# Side-chain swaps in a minibinder against a bacterial monooxygenase

This site on a putative antibiotic biosynthesis monooxygenase from bacteria posed a mixed chemical problem. Its helices presented leucine, valine and proline among charged side chains and backbone polar groups, so a binder had to cover nonpolar surface without stranding the polar atoms beside it.

Target sequence: MIVMIVVRITLNVRAEKQMELLQTLLSLIEPVKKEKGCKSYAIFCDIKDKNSFCIMEEWTTQKDLNRHLKSLRFGVLLGTKPLLQKPPIVRIHTKAGVQGMAAVEEARAQGGE

Starting minibinder, 94 residues: SEDDEVLERFVRKVERSDDGDGISGEERLLRLLYKARRQAGGSADAPFADAILRKFIRAAAQDETDNAAEVIRKVLKELSPDERRVLAETAASQ

The predicted pose of the binder on its target:
């Protein structure tokens, strides 16, 4: 079994909102891990910068990742923006290279209607 | 009631993703819920605003429909009168 896609999401949280962000992220872990194609879903906090959170995801196929990116759960993650100092930073690493938030927006638009 | 009418109008916006600004229905909803938390902070309404947000996030995390409007309608049925009032007041202030 191989991992085809790695997603890294950086969240720069407002200092007084750290626990609120963490609580939200923790509620997503088990549901996302159960999604088809999810090989891992982990949350990291930067030891030297307590306002910096990182989510690392591993997915087997682009199709499964696209379904995740369109999901309400991913929408909840994007909806944490009021807790952040800046918009979320997304990096999607595939064999073809690295993509950012534009790829997320494109994937979410495809399921619309 | 007047609160119910305000909430229904807001839910319809979530349902339709009213366009133009590129904001998804769930992002629009979460913006409202976090605004309610900010406005109620330090007041007797703070627990109500917190409860609404927590109920939605939990329901959304467990949801398999991927439809934010459907999830918020379920949550609205579970809200207390005070929670419903706080949410409606925040929605009306937009």
């Amino acid at each position: 079994m191989i991992v085809m896609i790695v997603v890294r999401i950086t969240l720069n949280v407002r200092a007084e909102k750290q626990m609120e962000l963490l609580q939200t992220l923790l509620s997503l872990i088990e549901p996302v891990k159960k999604e088809k194609g999810c090989k891992s879903y982990a949350i990291f906090c930067d030891i030297k910068d307590k306002n910096s959170f990182c989510i690392m995801e591993e997915w087997t196929t682009q199709k499964d990742l696209n379904r995740h990116l369109k999901s309400l759960r991913f929408g909840v993650l994007l909806g944490t923006k009021p807790l952040l100092q800046k918009p979320p930073i997304v990096r999607i690493h595939t064999k073809a290279g690295v993509q950012g938030m534009a790829a997320v927006e494109e994937a979410r638009a495809q399921g619309g209607e | 009631s007047e609160d119910d009418e305000v909430l229904e109008r807001f839910v319809r916006k979530v349902e339709r993703s009213d366009d133009g600004d590129g904001i998804s229905g769930e992002e629009r909803l979460l913006r409202l819920l976090y605004k309610a938390r900010r406005q109620a902070g330090g007041s007797a309404d703070a627990p109500f605003a917190d409860a609404i947000l927590r109920k939605f996030i939990r329901a959304a995390a467990q949801d398999e429909t991927d439809n934010a409007a459907e999830v918020i309608r379920k949550v609205l049925k579970e809200l207390s009168p005070d929670e419903r009032r706080v949410l409606a007041e925040t929605a009306a202030s937009q």

At the start, the binder's second helix lay against the target from Leu72 to Leu83 and reached its Glu20 and Arg108. The third helix and following loop met target Thr24 and Ser71 through Arg73. Both the structures and the effects of the swaps were inferred from computation, not measured. Each round altered the working design, meaning the best binder up to that point.

## Round 1: alanine 61 to lysine, valine 71 to leucine

Swapping alanine 61 to lysine and valine 71 to leucine probably impaired predicted binding severely. Binder Ala61, in the third helix, had hydrogen-bonded through its backbone to target Arg73, and Val71, in the fourth, had rested against target Leu72. The variant could not be placed reliably on the target, so neither swap could be singled out. Both were dropped.

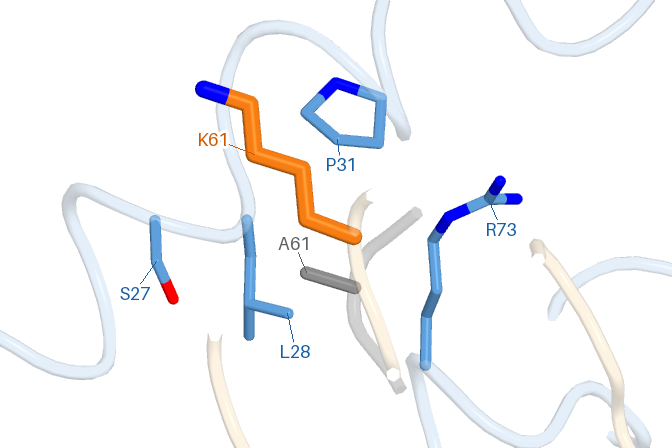
Alanine 61 to lysine, overlaid on the earlier pose, with the old side chain gray, the new one orange and target Ser27, Leu28, Pro31 and Arg73 blue. Dashes in these pictures mark polar contacts in a single prediction; only those that persist from model to model count as bonds in the text.

## Round 2: alanine 60 to serine, aspartate 66 to asparagine

For alanine 60 to serine with aspartate 66 to asparagine, the computed call was worse. Binder Ala60 had sat against target Leu72, whereas the more polar serine only grazed it. In the binder's loop, Asn66 retained a hydrogen bond to the target's Leu72 backbone but lost contact with its Ser71. The pair was discarded.

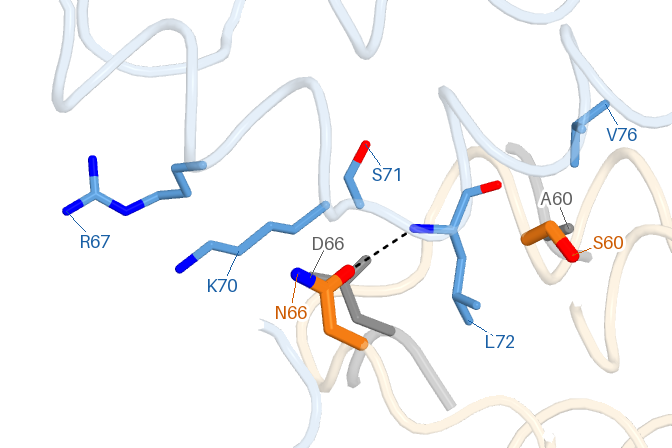
Alanine 60 to serine and aspartate 66 to asparagine, with target Ser71, Leu72 and Val76.

## Round 3: aspartate 66 to asparagine

Under aspartate 66 to asparagine alone, predicted affinity went up. Like the aspartate, Asn66 lay against target Ser71 and hydrogen-bonded to the backbone of target Leu72. The contacts did not explain the gain, although a neutral amide may be easier to remove from water than a carboxylate. The swap was kept, and it implicated Ser60 in the previous loss.

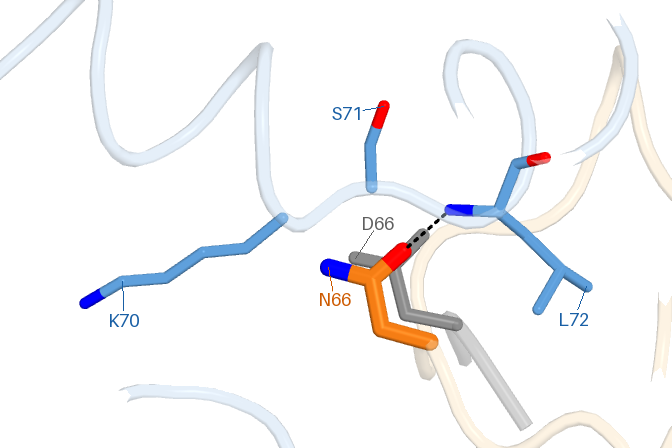
Aspartate 66 to asparagine, with target Lys70, Ser71 and Leu72.

## Round 4: glutamate 26 to arginine

The modelled effect of glutamate 26 to arginine on binding, judged against the working design, was a large reduction. Glu26, in the binder's second helix, had touched target Leu72 and Gly75 and formed a salt bridge with target Arg108. Arginine gained a hydrogen bond to the target's Lys70 backbone but brought positive charge near its Arg108. Binder Glu27 and Leu30 also lost contacts, suggesting that repulsion unsettled the helix. Glu26 stayed.

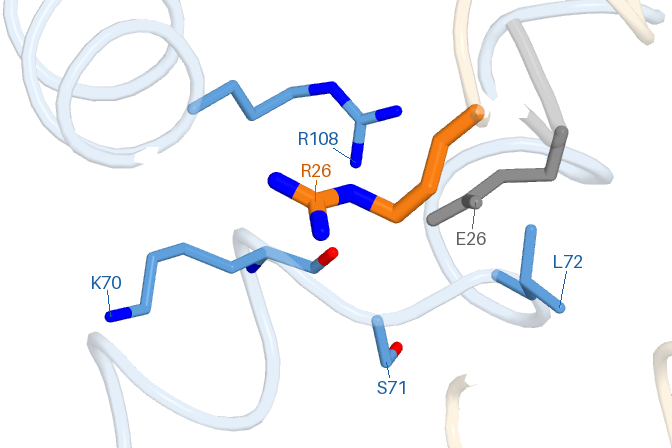
Glutamate 26 to arginine, with the old binder overlaid on the new pose beside target Lys70, Leu72 and Arg108.

## Round 5: glutamate 26 to lysine

Changing glutamate 26 to lysine probably impaired binding, according to the prediction. Lysine likewise reached the target's Lys70 backbone and Leu72 while giving up the salt bridge, and binder Tyr34 lost a hydrogen bond to target Thr24. Positive charge appeared to suit this position poorly, and the swap was rejected.

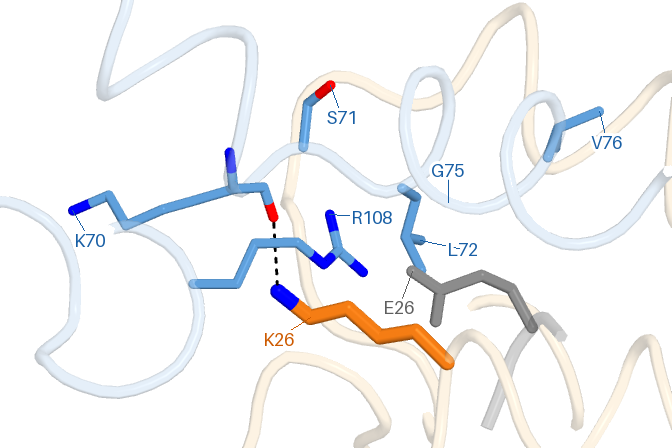
Glutamate 26 to lysine, with target Lys70, Leu72, Gly75 and Arg108.

## Round 6: arginine 37 to histidine

For arginine 37 to histidine, the computed call was far worse. Arg37, further along the binder's second helix, had formed a salt bridge with target Glu20. Histidine, shorter and mostly uncharged, still touched that glutamate but made no ion pair, which suggested that charge mattered more than simple contact. Arg37 was retained.

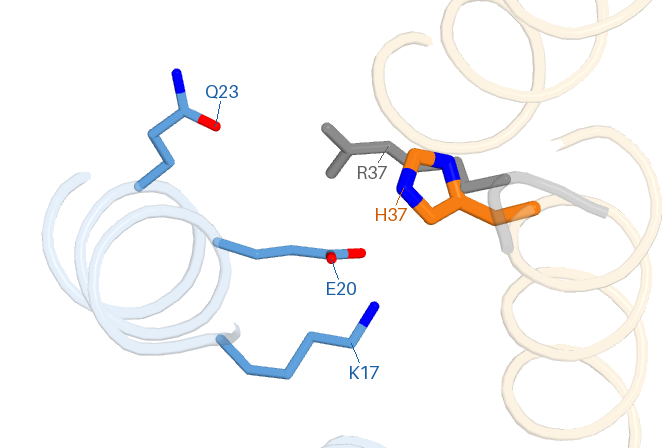
Arginine 37 to histidine, with target Lys17, Glu20 and Gln23.

## Round 7: phenylalanine 56 to aspartate, alanine 60 to leucine

Under phenylalanine 56 to aspartate and alanine 60 to leucine, expected affinity fell sharply. Both third-helix residues had skimmed target Val76, and Ala60 also target Leu72 and Arg73. No dependable complex emerged for the variant. Aspartate may have disturbed the binder's fold, or leucine may have crowded the interface. Neither was kept.

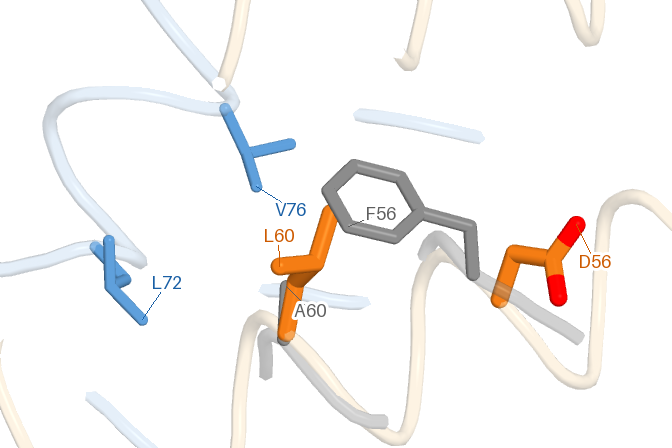
Phenylalanine 56 to aspartate and alanine 60 to leucine, with target Leu72 and Val76.

## Round 8: serine 24 to lysine

The predicted effect of serine 24 to lysine on binding was neutral. Ser24, in a binder loop, had scarcely reached target Arg108, while lysine lay along that residue and hydrogen-bonded to its backbone. The cost of ordering a flexible side chain may have offset these contacts. Ser24 remained.

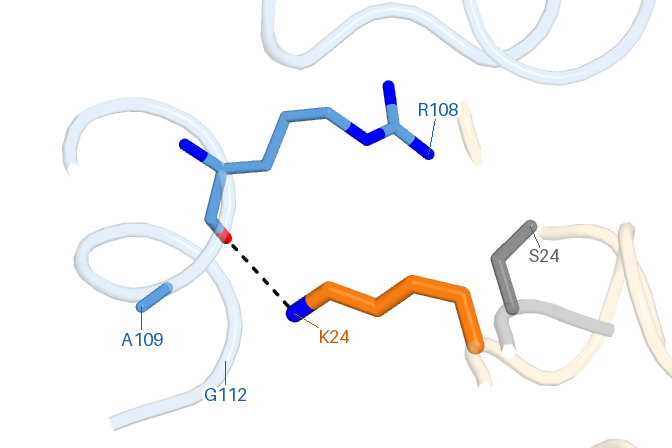
Serine 24 to lysine, with target Arg108, Ala109 and Gly112.

## Round 9: glutamine 62 to glutamate

Swapping glutamine 62 to glutamate probably made no difference to predicted binding. At the end of the binder's third helix, Gln62 had brushed target Pro31 and Arg73. Glutamate only brushed the arginine, apparently too peripheral to form a salt bridge, and was not adopted.

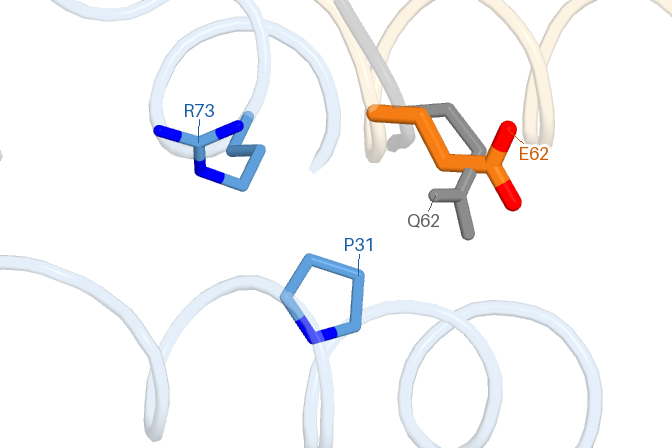
Glutamine 62 to glutamate, with target Pro31 and Arg73.

## Round 10: glutamate 26 to threonine

For glutamate 26 to threonine, the computed call was no real difference. Threonine gave up the salt bridge to target Arg108 and settled against target Gly75 and Val76. The ion pair thus seemed replaceable, and the losses with arginine and lysine more likely reflected their charge or length. The working design kept Glu26.

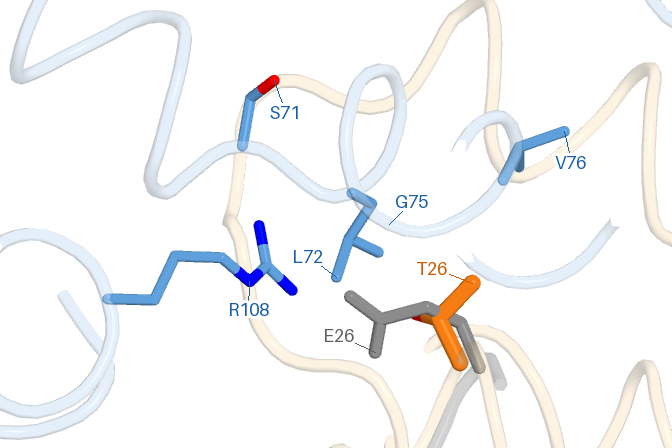
Glutamate 26 to threonine, with target Gly75, Val76 and Arg108.

## Round 11: aspartate 63 to leucine

Under aspartate 63 to leucine, modelled affinity went down. Binder Asp63 had leaned on target Leu72 and hydrogen-bonded through its own backbone to target Arg73. Leucine made no lasting contact, and the binder shifted, rearranging contacts along its second helix. Aspartate, which may have held its loop in shape, was retained.

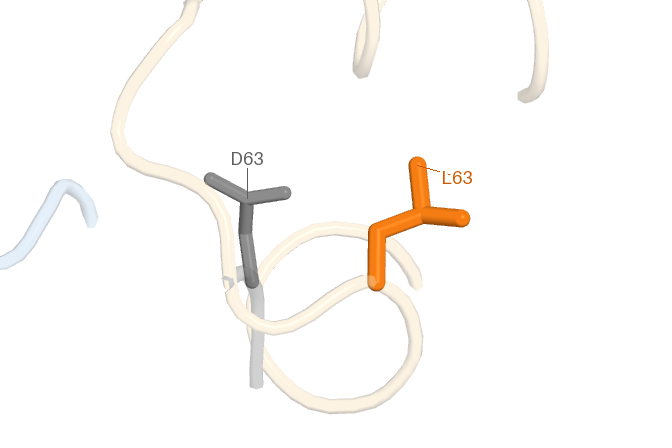
Aspartate 63 to leucine, with the old binder overlaid on the new pose and no target residue near enough to draw.

## Round 12: alanine 61 to isoleucine

Judged against the working design, the predicted effect of alanine 61 to isoleucine on binding was an improvement. Ile61 preserved the backbone hydrogen bond to target Arg73 and added contacts with target Ser27, Leu28 and Pro31. Its branched hydrocarbon plausibly covered a largely nonpolar patch beyond alanine's reach, outweighing losses elsewhere, such as the bond from binder Tyr34 to target Thr24. Ile61 joined Asn66 in the working design.

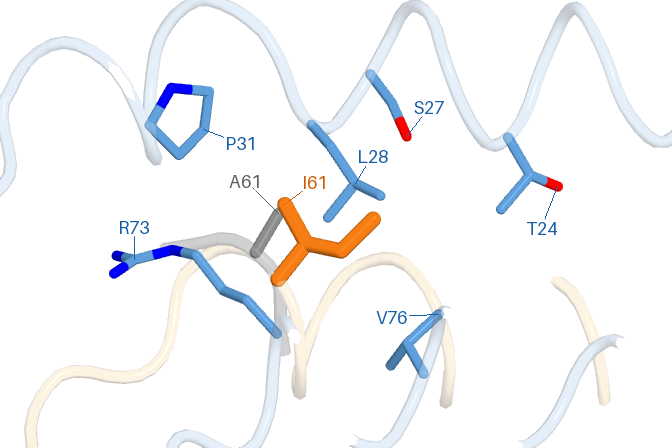
Alanine 61 to isoleucine, with target Ser27, Leu28, Pro31 and Arg73.

## Round 13: arginine 31 to glutamine, arginine 38 to aspartate

Together, arginine 31 to glutamine and arginine 38 to aspartate probably left predicted binding unchanged. In the binder's second helix, Gln31 removed a positive charge near target Lys81 but only grazed target Pro82. Position 38 traded a faint contact with that proline for one with target Lys17. Any relief of repulsion brought no evident benefit, and both arginines stayed.

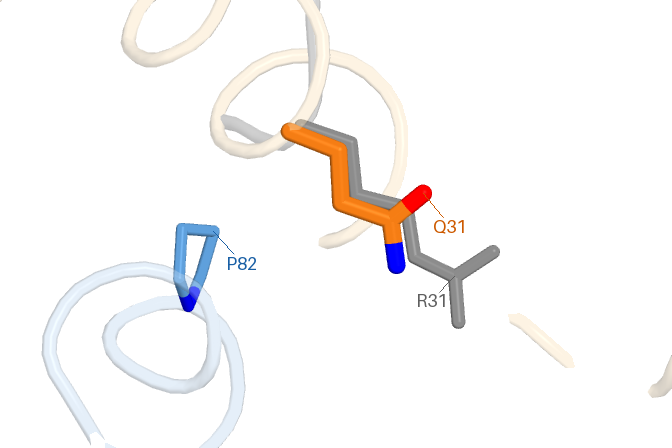
Arginine 31 to glutamine, with target Pro82.

## Round 14: glutamate 27 to isoleucine, threonine 65 to arginine

For glutamate 27 to isoleucine with threonine 65 to arginine, the computed call was about the same. Binder Glu27 had touched target Leu78, whereas Ile27 met target Glu20, Pro82 and Leu83 in a different binding arrangement. Loop position 65 made no persistent contact in either form. The new contacts thus reflected a repositioned binder, and the pair was set aside.

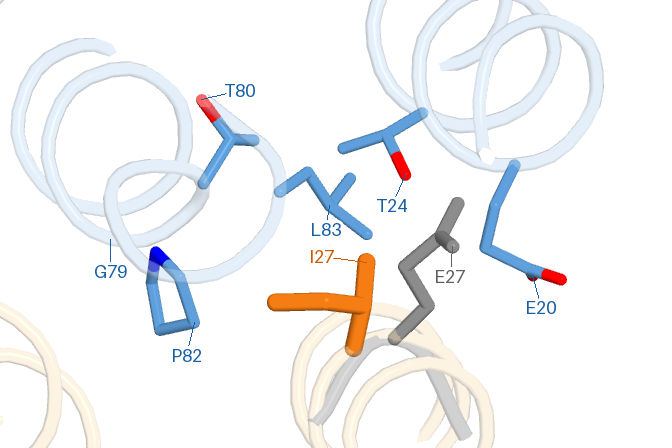
Glutamate 27 to isoleucine, with the old binder overlaid on the new pose beside target Glu20, Pro82 and Leu83.

## Round 15: arginine 38 to aspartate

Under arginine 38 to aspartate alone, expected affinity held steady. Arginine had only skimmed target Pro82, and aspartate found no stable partner. Tolerance of a charge reversal suggested that this position contributed little. The swap was not carried forward.

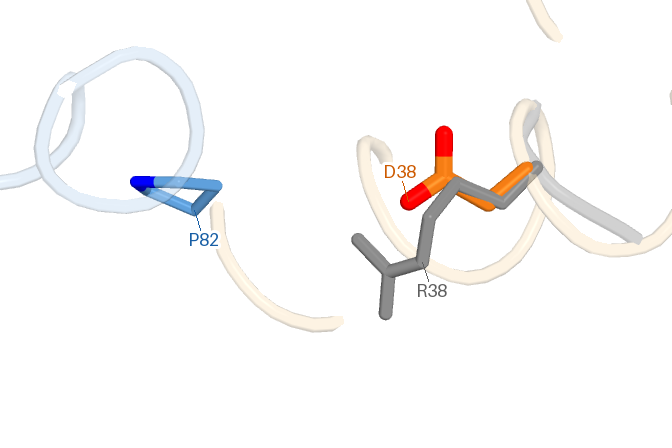
Arginine 38 to aspartate, with target Pro82.

## Round 16: glutamate 26 to alanine, alanine 92 to glutamate

The modelled effect of glutamate 26 to alanine with alanine 92 to glutamate on binding was neutral. Ala26 kept only a glancing contact with target Leu72, but binder Glu27 took over the salt bridge to target Arg108, possibly compensating. Position 92, in the binder's fifth helix, stayed off the interface. Neither swap was kept.

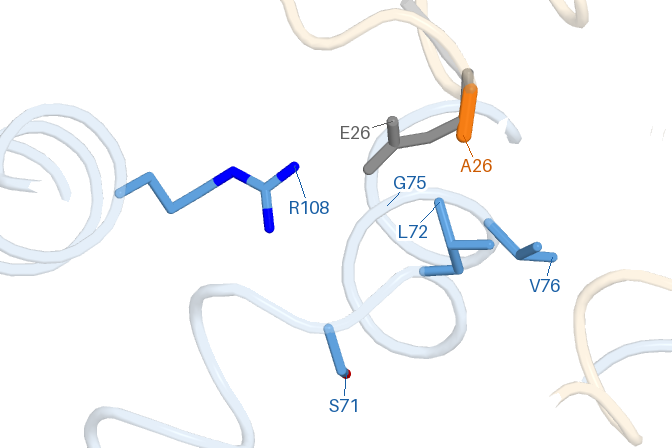
Glutamate 26 to alanine, with target Leu72, Gly75 and Arg108.

## Round 17: glutamate 27 to threonine, alanine 91 to valine

Swapping glutamate 27 to threonine and alanine 91 to valine probably improved predicted binding. Thr27 maintained contact with target Leu78 and added a hydrogen bond to the target's Gly75 backbone, a role suited to a side chain bearing both methyl and hydroxyl groups. Binder Gly22 gained a hydrogen bond to target Arg108, and binder Arg31 one to the target's Leu78 backbone, while binder Glu26 lost its salt bridge. Position 91, in the fifth helix, made no stable target contact before or after, so threonine was the likelier contributor, though neither swap was tested alone. Both were kept.

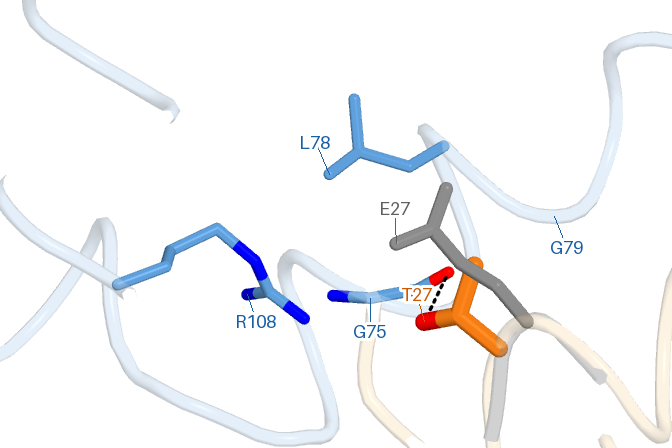
Glutamate 27 to threonine, with target Gly75, Leu78, Gly79 and Arg108.

## The resulting design and the site's preferences

The best design carried Thr27, Ile61, Asn66 and Val91. It was predicted to bind far better than the starting design, with a confidently modelled interface.

Final sequence: SEDDEVLERFVRKVERSDDGDGISGETRLLRLLYKARRQAGGSADAPFADAILRKFIRAAIQDETNNAAEVIRKVLKELSPDERRVLAETVASQ

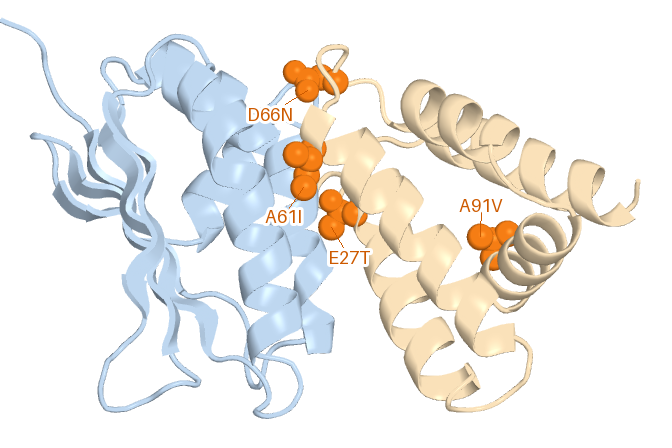
The whole final complex, with the target pale blue, the binder pale orange and side chains that differ from the start as orange spheres.

Around target Leu72 and Arg73, the predictions favored a small nonpolar residue at binder position 60, aspartate at 63 and a neutral amide at 66. At 61 they favored a branched hydrophobic side chain reaching target Leu28 and Pro31. Binder Glu64 paired with target Arg73 and binder Val71 touched target Leu72, though neither role was tested in isolation.

Along the binder's second helix, they favored arginine at 37, paired with target Glu20, and, more tentatively, threonine at 27, bonded to the target backbone. Binder Leu30 and Tyr34, never varied, covered target surface from Val76 to Leu83. Position 26 accepted glutamate or a small neutral residue, and positions 24, 31, 38 and 62 tolerated the swaps tried.

The predictions argued against long cationic side chains at binder position 26, histidine at 37, leucine at 63 and probably serine at 60. Lys61 with Leu71, and Asp56 with Leu60, were strongly disfavored as pairs. Added contacts alone did not ensure better predicted binding, and the gains came with the hydrogen bonds to target Leu72 and Arg73 still in place.